The target is an MbcA/ParS/Xre antitoxin family protein from Alteromonadales: MIKNGSTKTFLLKYQESNDMPVRAINFKPSRSTKLKLRALAKRYEVSITIDESESEKVFVRVMKILQPDYAMNFQISDRSSLYEEIEEKVGEVIMCYRMKLPIVLFNELNKQFKQKHSLIARWFRRPKAPLEGKRPIDVLKEDGGLDKIMGMLERMKTGDFS

The starting design is a 71-residue minibinder: MSEKEFKKEFKKLLKKLKKMIKKYGFEKVEEEIEKEIIKFAKKTGDPELAKKGVISLQFAILQYLQFGKDD

Structure prediction before any mutation:
């Protein structure tokens, strides 16, 4: 339940669990970049929020509107490529949302498939022997399915023979 | 509240909140925005819908403060 409280406490309360700095430290992109980010957010119905820490590190959260389980928080690695880095993350969030692929699973697959998203999508939809011939997308619908898939991926790391 | 009703009410409220910010400035209306968000959360009647809506409103407002203001 949402409690009554000061406006700042209320707004900041929901940011604490996302490792996002307080909104008072603001990043101010150029007008051109601002317009591009607004268009991107509108097109995919995501929120894009950017914050610059005291050490000038730039943090971004991309979240599918009304679907907060589909969100990514990340740090910008190269400020000259800020729009492109955000655009890539928007694509990843939208891919996960459309595929019903949990973000924690995506992050693991992204590591193992070295960011080859088409291979991740293909893997997710094809039957797997360790899953008794079921597709990962179907296993996720079962109780404990995510844990089962994550356990399978952990065992594969030891041999690297998937 | 149905998911279609929820989405419609979310969009309506967000538009209202952006208008308030544009007209008065965020600092003057911050408390009233919080009141409106709490009312919306209660109206959903569903803790999970309330959570989704509140989180989305807060981040949409933060985005508006960064990118939505005119030059």
């Amino acid at each position: 339940m949402i409690k009554n409280g000061s406006t700042k406490t209320f707004l900041l309360k929901y940011q604490e669990s996302n490792d996002m700095p307080v909104r008072a430290i603001n990043f101010k992109p150029s007008r051109s970049t601002k317009l591009k980010l607004r268009a991107l957010a509108k097109r995919y119905e995501v929120s894009i929020t950017i914050d610059e820490s005291e050490s000038e590190k730039v943090f971004v959260r991309v979240m599918k509107i009304l679907q907060p389980d589909y969100a990514m928080n990340f740090q910008i690695s190269d400020r000259s490529s800020l729009y492109e880095e955000i655009e890539e993350k928007v694509g990843e969030v939208i891919m996960c949302y459309r595929m019903k692929l949990p973000i924690v699973l995506f992050n693991e697959l992204n590591k193992q498939f070295k960011q080859k998203h088409s291979l991740i999508a293909r893997w997710f939809r094809r039957p797997k022997a360790p899953l008794e011939g079921k597709r990962p997308i179907d296993v996720l619908k079962e109780d404990g399915g995510l844990d089962k898939i994550m356990g399978m991926l952990e065992r594969m790391k030891t041999g690297d023979f998937s | 509240m149905s998911e279609k009703e929820f989405k419609k009410e979310f969009k309506k409220l967000l538009k209202k909140l952006k208008k308030m910010i544009k007209k008065y400035g965020f600092e003057k209306v911050e408390e009233e925005i919080e009141k409106e968000i709490i009312k919306f959360a209660k109206k959903t009647g569903d803790p999970e819908l309330a959570k989704k809506g509140v989180i989305s409103l807060q981040f949409a407002i933060l985005q508006y403060l960064q990118f939505g203001k005119d030059d």

The site spans target helices, strands and loops, and binder helix 3 covers most of it. Binder V54, I55 and Q58 meet target Y14, while binder F59 lies across target T49, R61 and M63. Binder S56, Q63 and Q66 hydrogen-bond to the target backbone at L66, I48 and I50, respectively, and binder F67 sits among target P29, K34, L37, R38, I48 and I50. From binder helix 1, F6, K7 and F10 gather around target L66. Every structure and outcome here reflects a computed picture of the interface, not a laboratory measurement.

On the starting design, the binder mutations F10W/I38F/F59Y/Q66V are computed to be strongly unfavorable. No reliable binding pose emerges. Q66V removes the amide that bonds to the target I50 backbone, and F10W adds bulk beside target I65 and L66. Either could matter, but mutations made together cannot be judged separately.

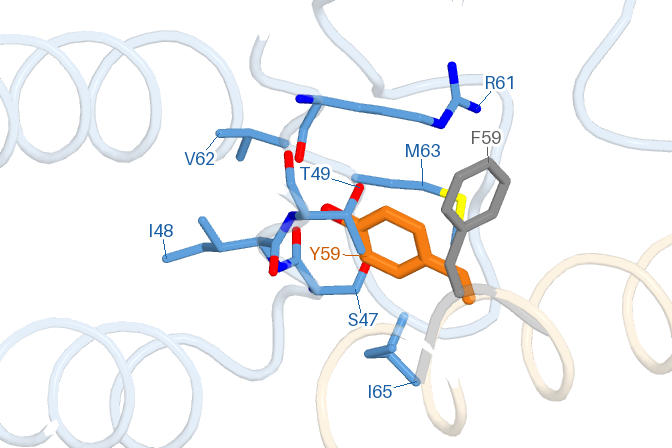
F59Y overlaid on the starting pose near target T49, R61 and M63, with the old side chain gray, the new one orange and target residues blue. Throughout, dashed lines are the polar contacts of just the one model drawn; a bond that most other predictions lack is treated as absent in the text.

F10T/E30D/E34Q/Q63N is computed to be unfavorable. In a shifted pose, binder N63 keeps the bond to the target I48 backbone but packs only against S47. Binder T10 just grazes target L66, which binder F6 and K7 also release. New contacts, including binder Q34 on target K13 and a salt bridge from binder K52 to target D69, apparently do not compensate.

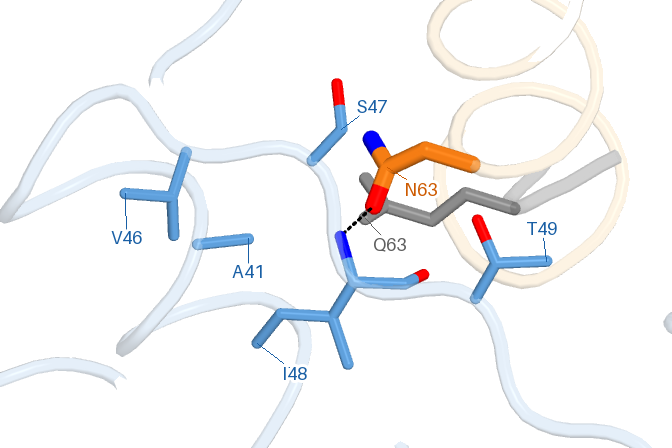
Q63N beside target S47, I48 and T49.

For E34L/F67E, the computed effect is highly unfavorable. The binder can no longer be placed with confidence. Its E34 has no stable contact to lose, so F67E is the likelier cause. Although target K34 and R38 are positive, a carboxylate would probably be costly to bury beside target L37, I48 and I50.

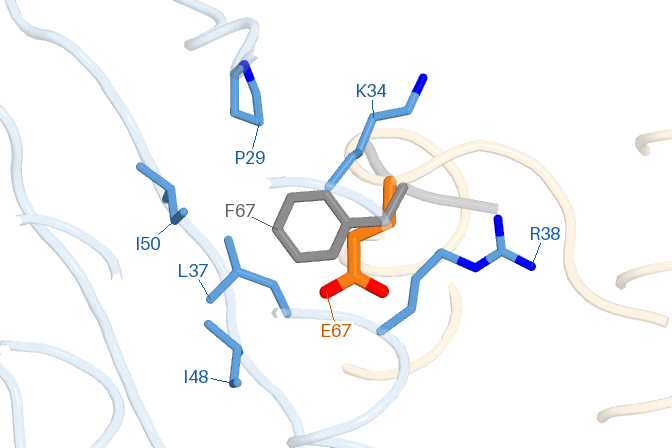
F67E on the starting pose, among target P29, K34, L37, R38, I48 and I50.

The variant K7N/E31Q/F59W/L62M is computed to be unfavorable. Binder W59 keeps target R61 and M63 and reaches N18, M20 and S47, but gives up T49. Binder N7 retains only a glancing contact with target L66, and binder Q31 and M62 hardly engage. A wider reach at one position does not guarantee a better design.

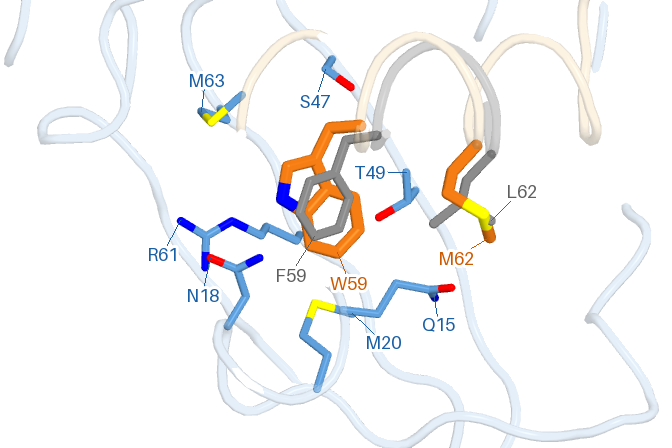
F59W and L62M with target N18, M20, T49, R61 and M63.

F10Y/K52Q/L62I/D71E also comes out as unfavorable in the computation. Binder Y10 and Q52 keep their predecessors' partners, and binder I62 gains packing against target L11 and T49. Target K34, however, loses its contact with binder F67 and its faint one with binder position 71. These modest changes do not clearly explain the result.

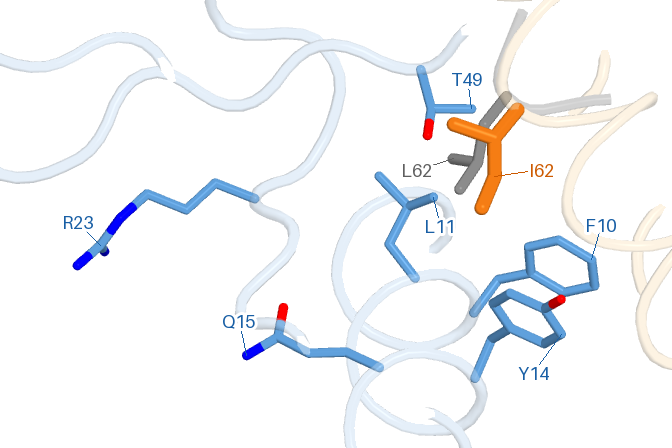
L62I near target L11, Y14 and T49.

Together, F10R/F67A are computed to be very unfavorable. The prediction settles on no dependable pose. Alanine would leave the space by target L37 and I48 largely empty, while arginine brings charge to target I65 and L66, so separate hydrophobic patches probably suffer at once.

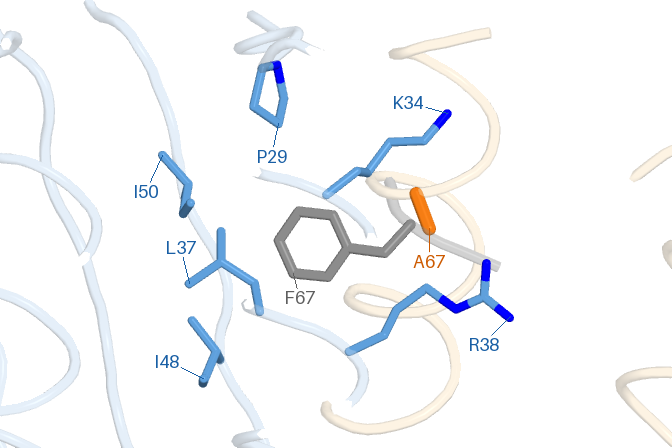
F67A on the starting pose, surrounded by target P29, L37, R38, I48 and I50.

E34T/Q63L is computed to be sharply unfavorable. The binder's position becomes uncertain. Leucine is close to glutamine in size, but its side chain cannot hydrogen-bond to the target I48 backbone. The earlier variant with binder N63 keeps both that bond and a defined pose, which suggests that the amide matters here.

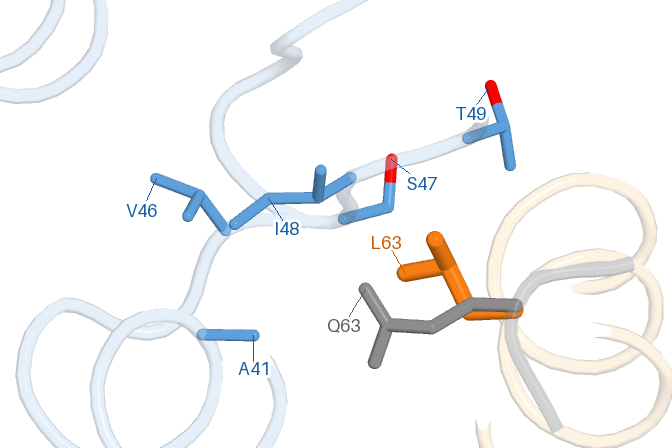
Q63L on the starting pose, next to target S47, I48 and T49.

With Q58R/A60G/D71N, the computed outcome is strongly unfavorable. No trustworthy complex is predicted. Arginine puts a longer, charged side chain where binder Q58 rests on target Y14, and glycine may destabilize binder helix 3. Binder D71 only brushes target K34, making its replacement a less obvious cause.

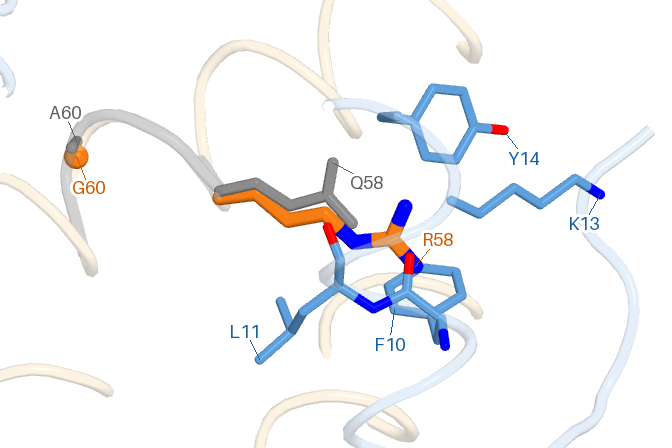
Q58R and A60G on the starting pose, with target F10, L11, K13 and Y14.

The pair F10V/S56L is computed to be heavily unfavorable. It leaves the pose unresolved. Both original residues contact target L66: valine would cover less of it than the binder's phenylalanine, and leucine replaces a small hydroxyl that bonds to its backbone with a bulky group that cannot.

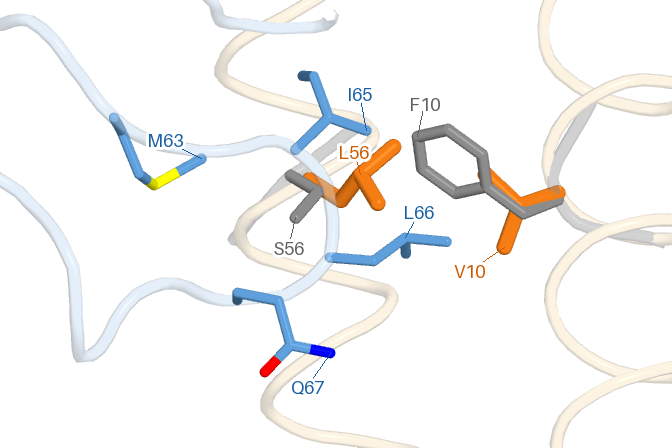
S56L and F10V on the starting pose, beside target I65, L66 and Q67.

F10M/E34D/Q58E/A60M is computed to be very unfavorable. Without a reliable pose, the new contacts are unknown. Binder E58 would bring negative charge against target Y14, and binder M60 may be crowded where alanine already skims target S47. The binder also loses its aromatic ring against target I65 and L66.

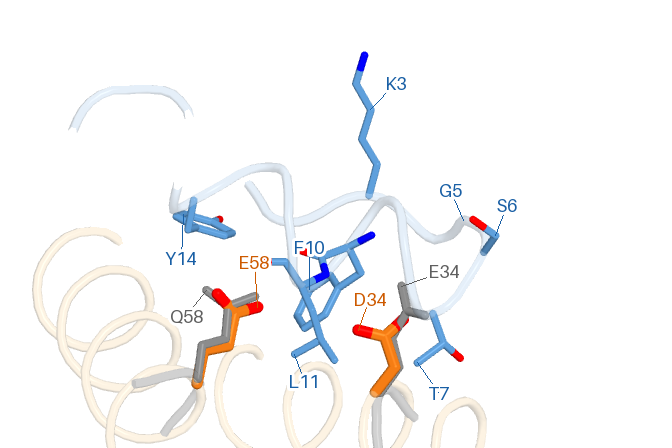
Q58E and E34D on the starting pose, near target T7, F10, L11 and Y14.

E34Y/F59Y is computed to be favorable and becomes the best design so far. Binder Y34 packs against and hydrogen-bonds to target Q15, where glutamate had no lasting contact. Binder Y59 preserves the ring's contacts with target T49, R61 and M63 and adds a hydrogen bond to N18. These gains seem to outweigh binder I37 leaving target F10, though neither tyrosine is tested alone. F59Y also appears in the first variant, so its companions there are the likelier problem.

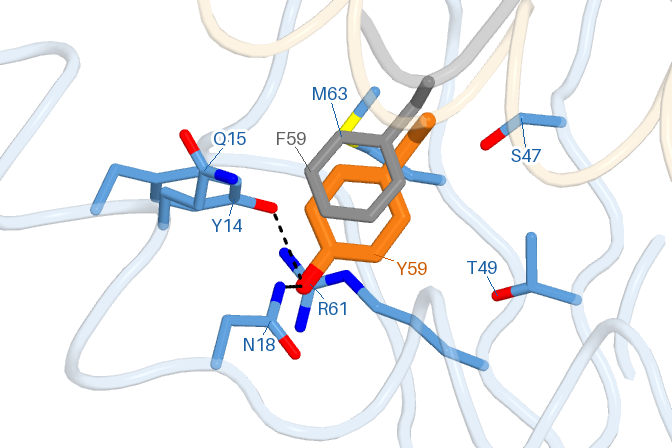
F59Y among target N18, T49, R61 and M63.

Added to this new background, I38F/Q58R/Q63L is computed to be highly unfavorable. The binder has no well-defined placement. Q63L again removes the bond to the target I48 backbone, while the other mutations enlarge residues lying against target L11 and Y14. Each has already appeared in a variant that fares very poorly, so the blame cannot be divided.

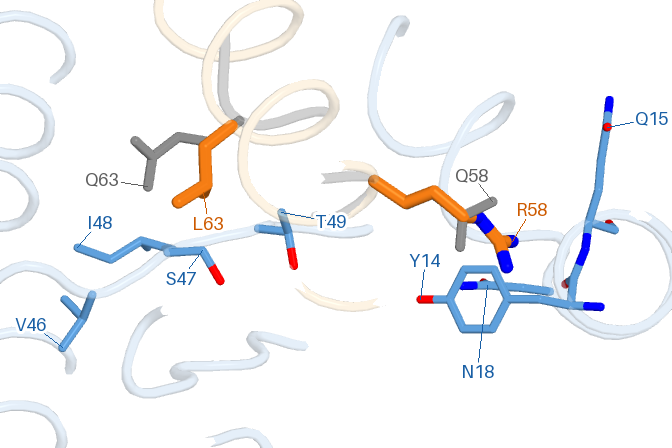
Q63L and Q58R on the parent design's pose, with target Y14, N18, S47 and I48.

For F10P/G53S/L62D, the result is computed to be severely unfavorable. No convincing pose remains. Proline is likely to disrupt binder helix 1, and serine adds bulk close to target L66. Binder L62, which in the best design so far leans on target P21 and T49, becomes a short acid probably ill suited to that packing.

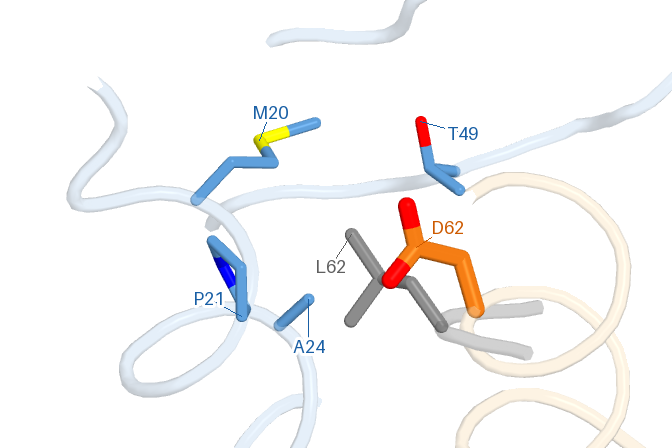
L62D on the parent design's pose, near target M20, P21, A24 and T49.

The mutations K52V/S56V/Q63F/Q66F are computed to be very unfavorable, and the prediction cannot seat the binder reliably. Binder S56, Q63 and Q66 bond to the target backbone at L66, I48 and I50, and none of the new side chains can do so. Valine also shortens the binder's reach toward target P68. Added hydrophobic surface is probably a poor substitute where the target offers backbone groups that need polar partners.

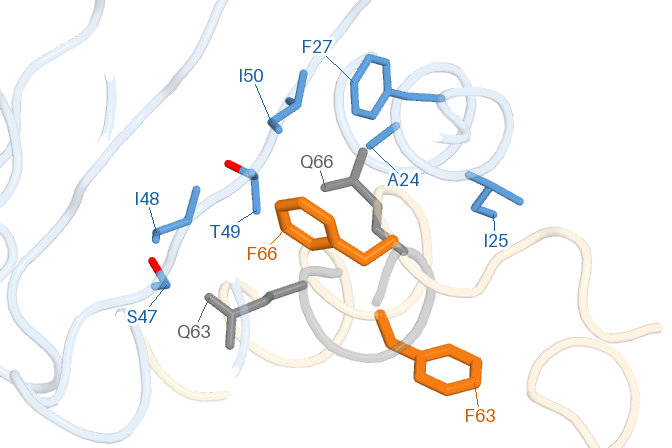
Q66F and Q63F on the parent design's pose, beside target I25, F27, S47, I48 and I50.

E30H/I55M/L62F is computed to be strongly unfavorable. The binder shifts, with its F62 adding target I25 to P21 and T49 and its H30 only skimming target V22. Binder M55 keeps target P68 but loses target F10 and M63, and binder F67 comes away from target P29 and I50. The gain at binder position 62 appears too small to offset the packing lost elsewhere on the helix.

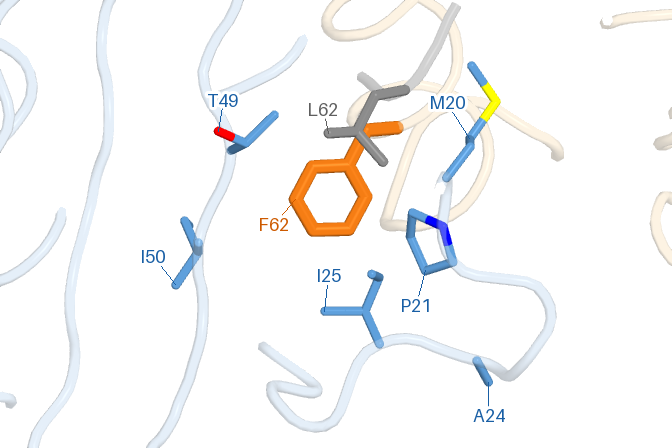
L62F with target P21, I25, T49 and I50.

The combination F26Y/Y34Q/K52R/Q58V is computed to be favorable and is carried forward. The pose moves, and binder V58 lies against target L11 and M20, hydrophobic partners that suit valine, where glutamine met Y14. Binder R52 keeps target P68 and adds a hydrogen bond to the L66 backbone. Binder Q34 packs against target F10 in place of tyrosine's bond to Q15, so that bond seems dispensable, and binder Y26 makes only light contact. Binder V58 and R52 are plausible contributors, but neither is isolated.

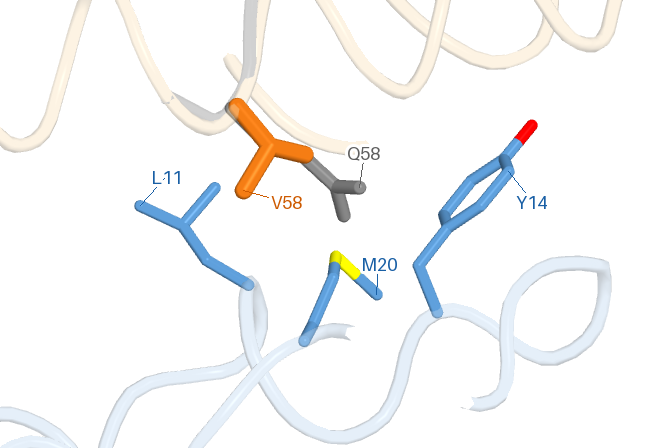
Q58V beside target L11, Y14 and M20.

E30Q/L62K/F67L is computed to be favorable and is kept. The pose shifts again. Where leucine touched target L11, binder K62 runs along target I25 and T49 and forms a salt bridge with D51, using both its hydrocarbon stem and its charged tip. Binder L67 gives up target I48 and I50 but holds P29, L37 and R38, gains K34, and retains the hydrogen bond from its own backbone to R38. Binder Q30 loses glutamate's contacts with target S6 and F10, although binder P47, K51 and V54 now cover those residues. The salt bridge may help, but so may the overall repositioning.

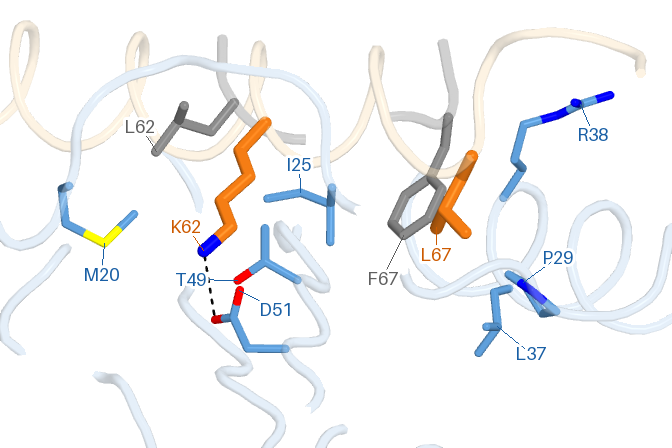
F67L and L62K with target I25, P29, L37, R38, T49 and D51.

The best design overall is this last variant: MSEKEFKKEFKKLLKKLKKMIKKYGYEKVQEEIQKEIIKFAKKTGDPELAKRGVISLVYAIKQYLQLGKDD

It differs from the starting design by F26Y/E30Q/E34Q/K52R/Q58V/F59Y/L62K/F67L and is computed to be far more favorable, with a confidently predicted interface. In this pose, binder Y26 bonds to the target V22 backbone, binder V58 rests on target Y14 and M20, and binder D70 and D71 form salt bridges with target R31 and K28, respectively. Binder Y59 keeps its packing but no longer shows the bond to target N18.

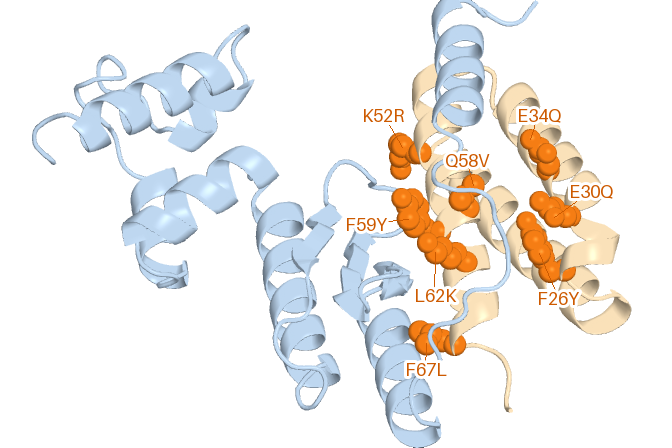
The whole final complex, with the target pale blue, the binder pale orange and the side chains that differ from the start as orange spheres.

Against this target, the predictions favor a binder whose helix 3 combines hydrophobic packing with hydrogen bonds to the target backbone. The polar anchors are a small hydroxyl at binder position 56 and glutamines at 63 and 66, directed at target L66, I48 and I50, with arginine at binder position 52 offering a further backbone bond. For packing, they favor binder I55 against target F10, M63 and P68, valines at binder 54 and 58 by target Y14, a tyrosine-sized ring at binder 59 over target T49, R61 and M63, and leucine or phenylalanine at binder 67 beside target P29, L37 and R38. Lysine at binder 62 can both pack and reach target D51, while binder F6 and F10 cover target L66 from helix 1.

Because every variant combines mutations, the cautions are inferences. The predictions disfavor variants that replace binder F10, make binder positions 56, 63 or 66 nonpolar, put a charge at 58, or leave 67 tiny or acidic. They favor keeping those anchors and adding contacts around them.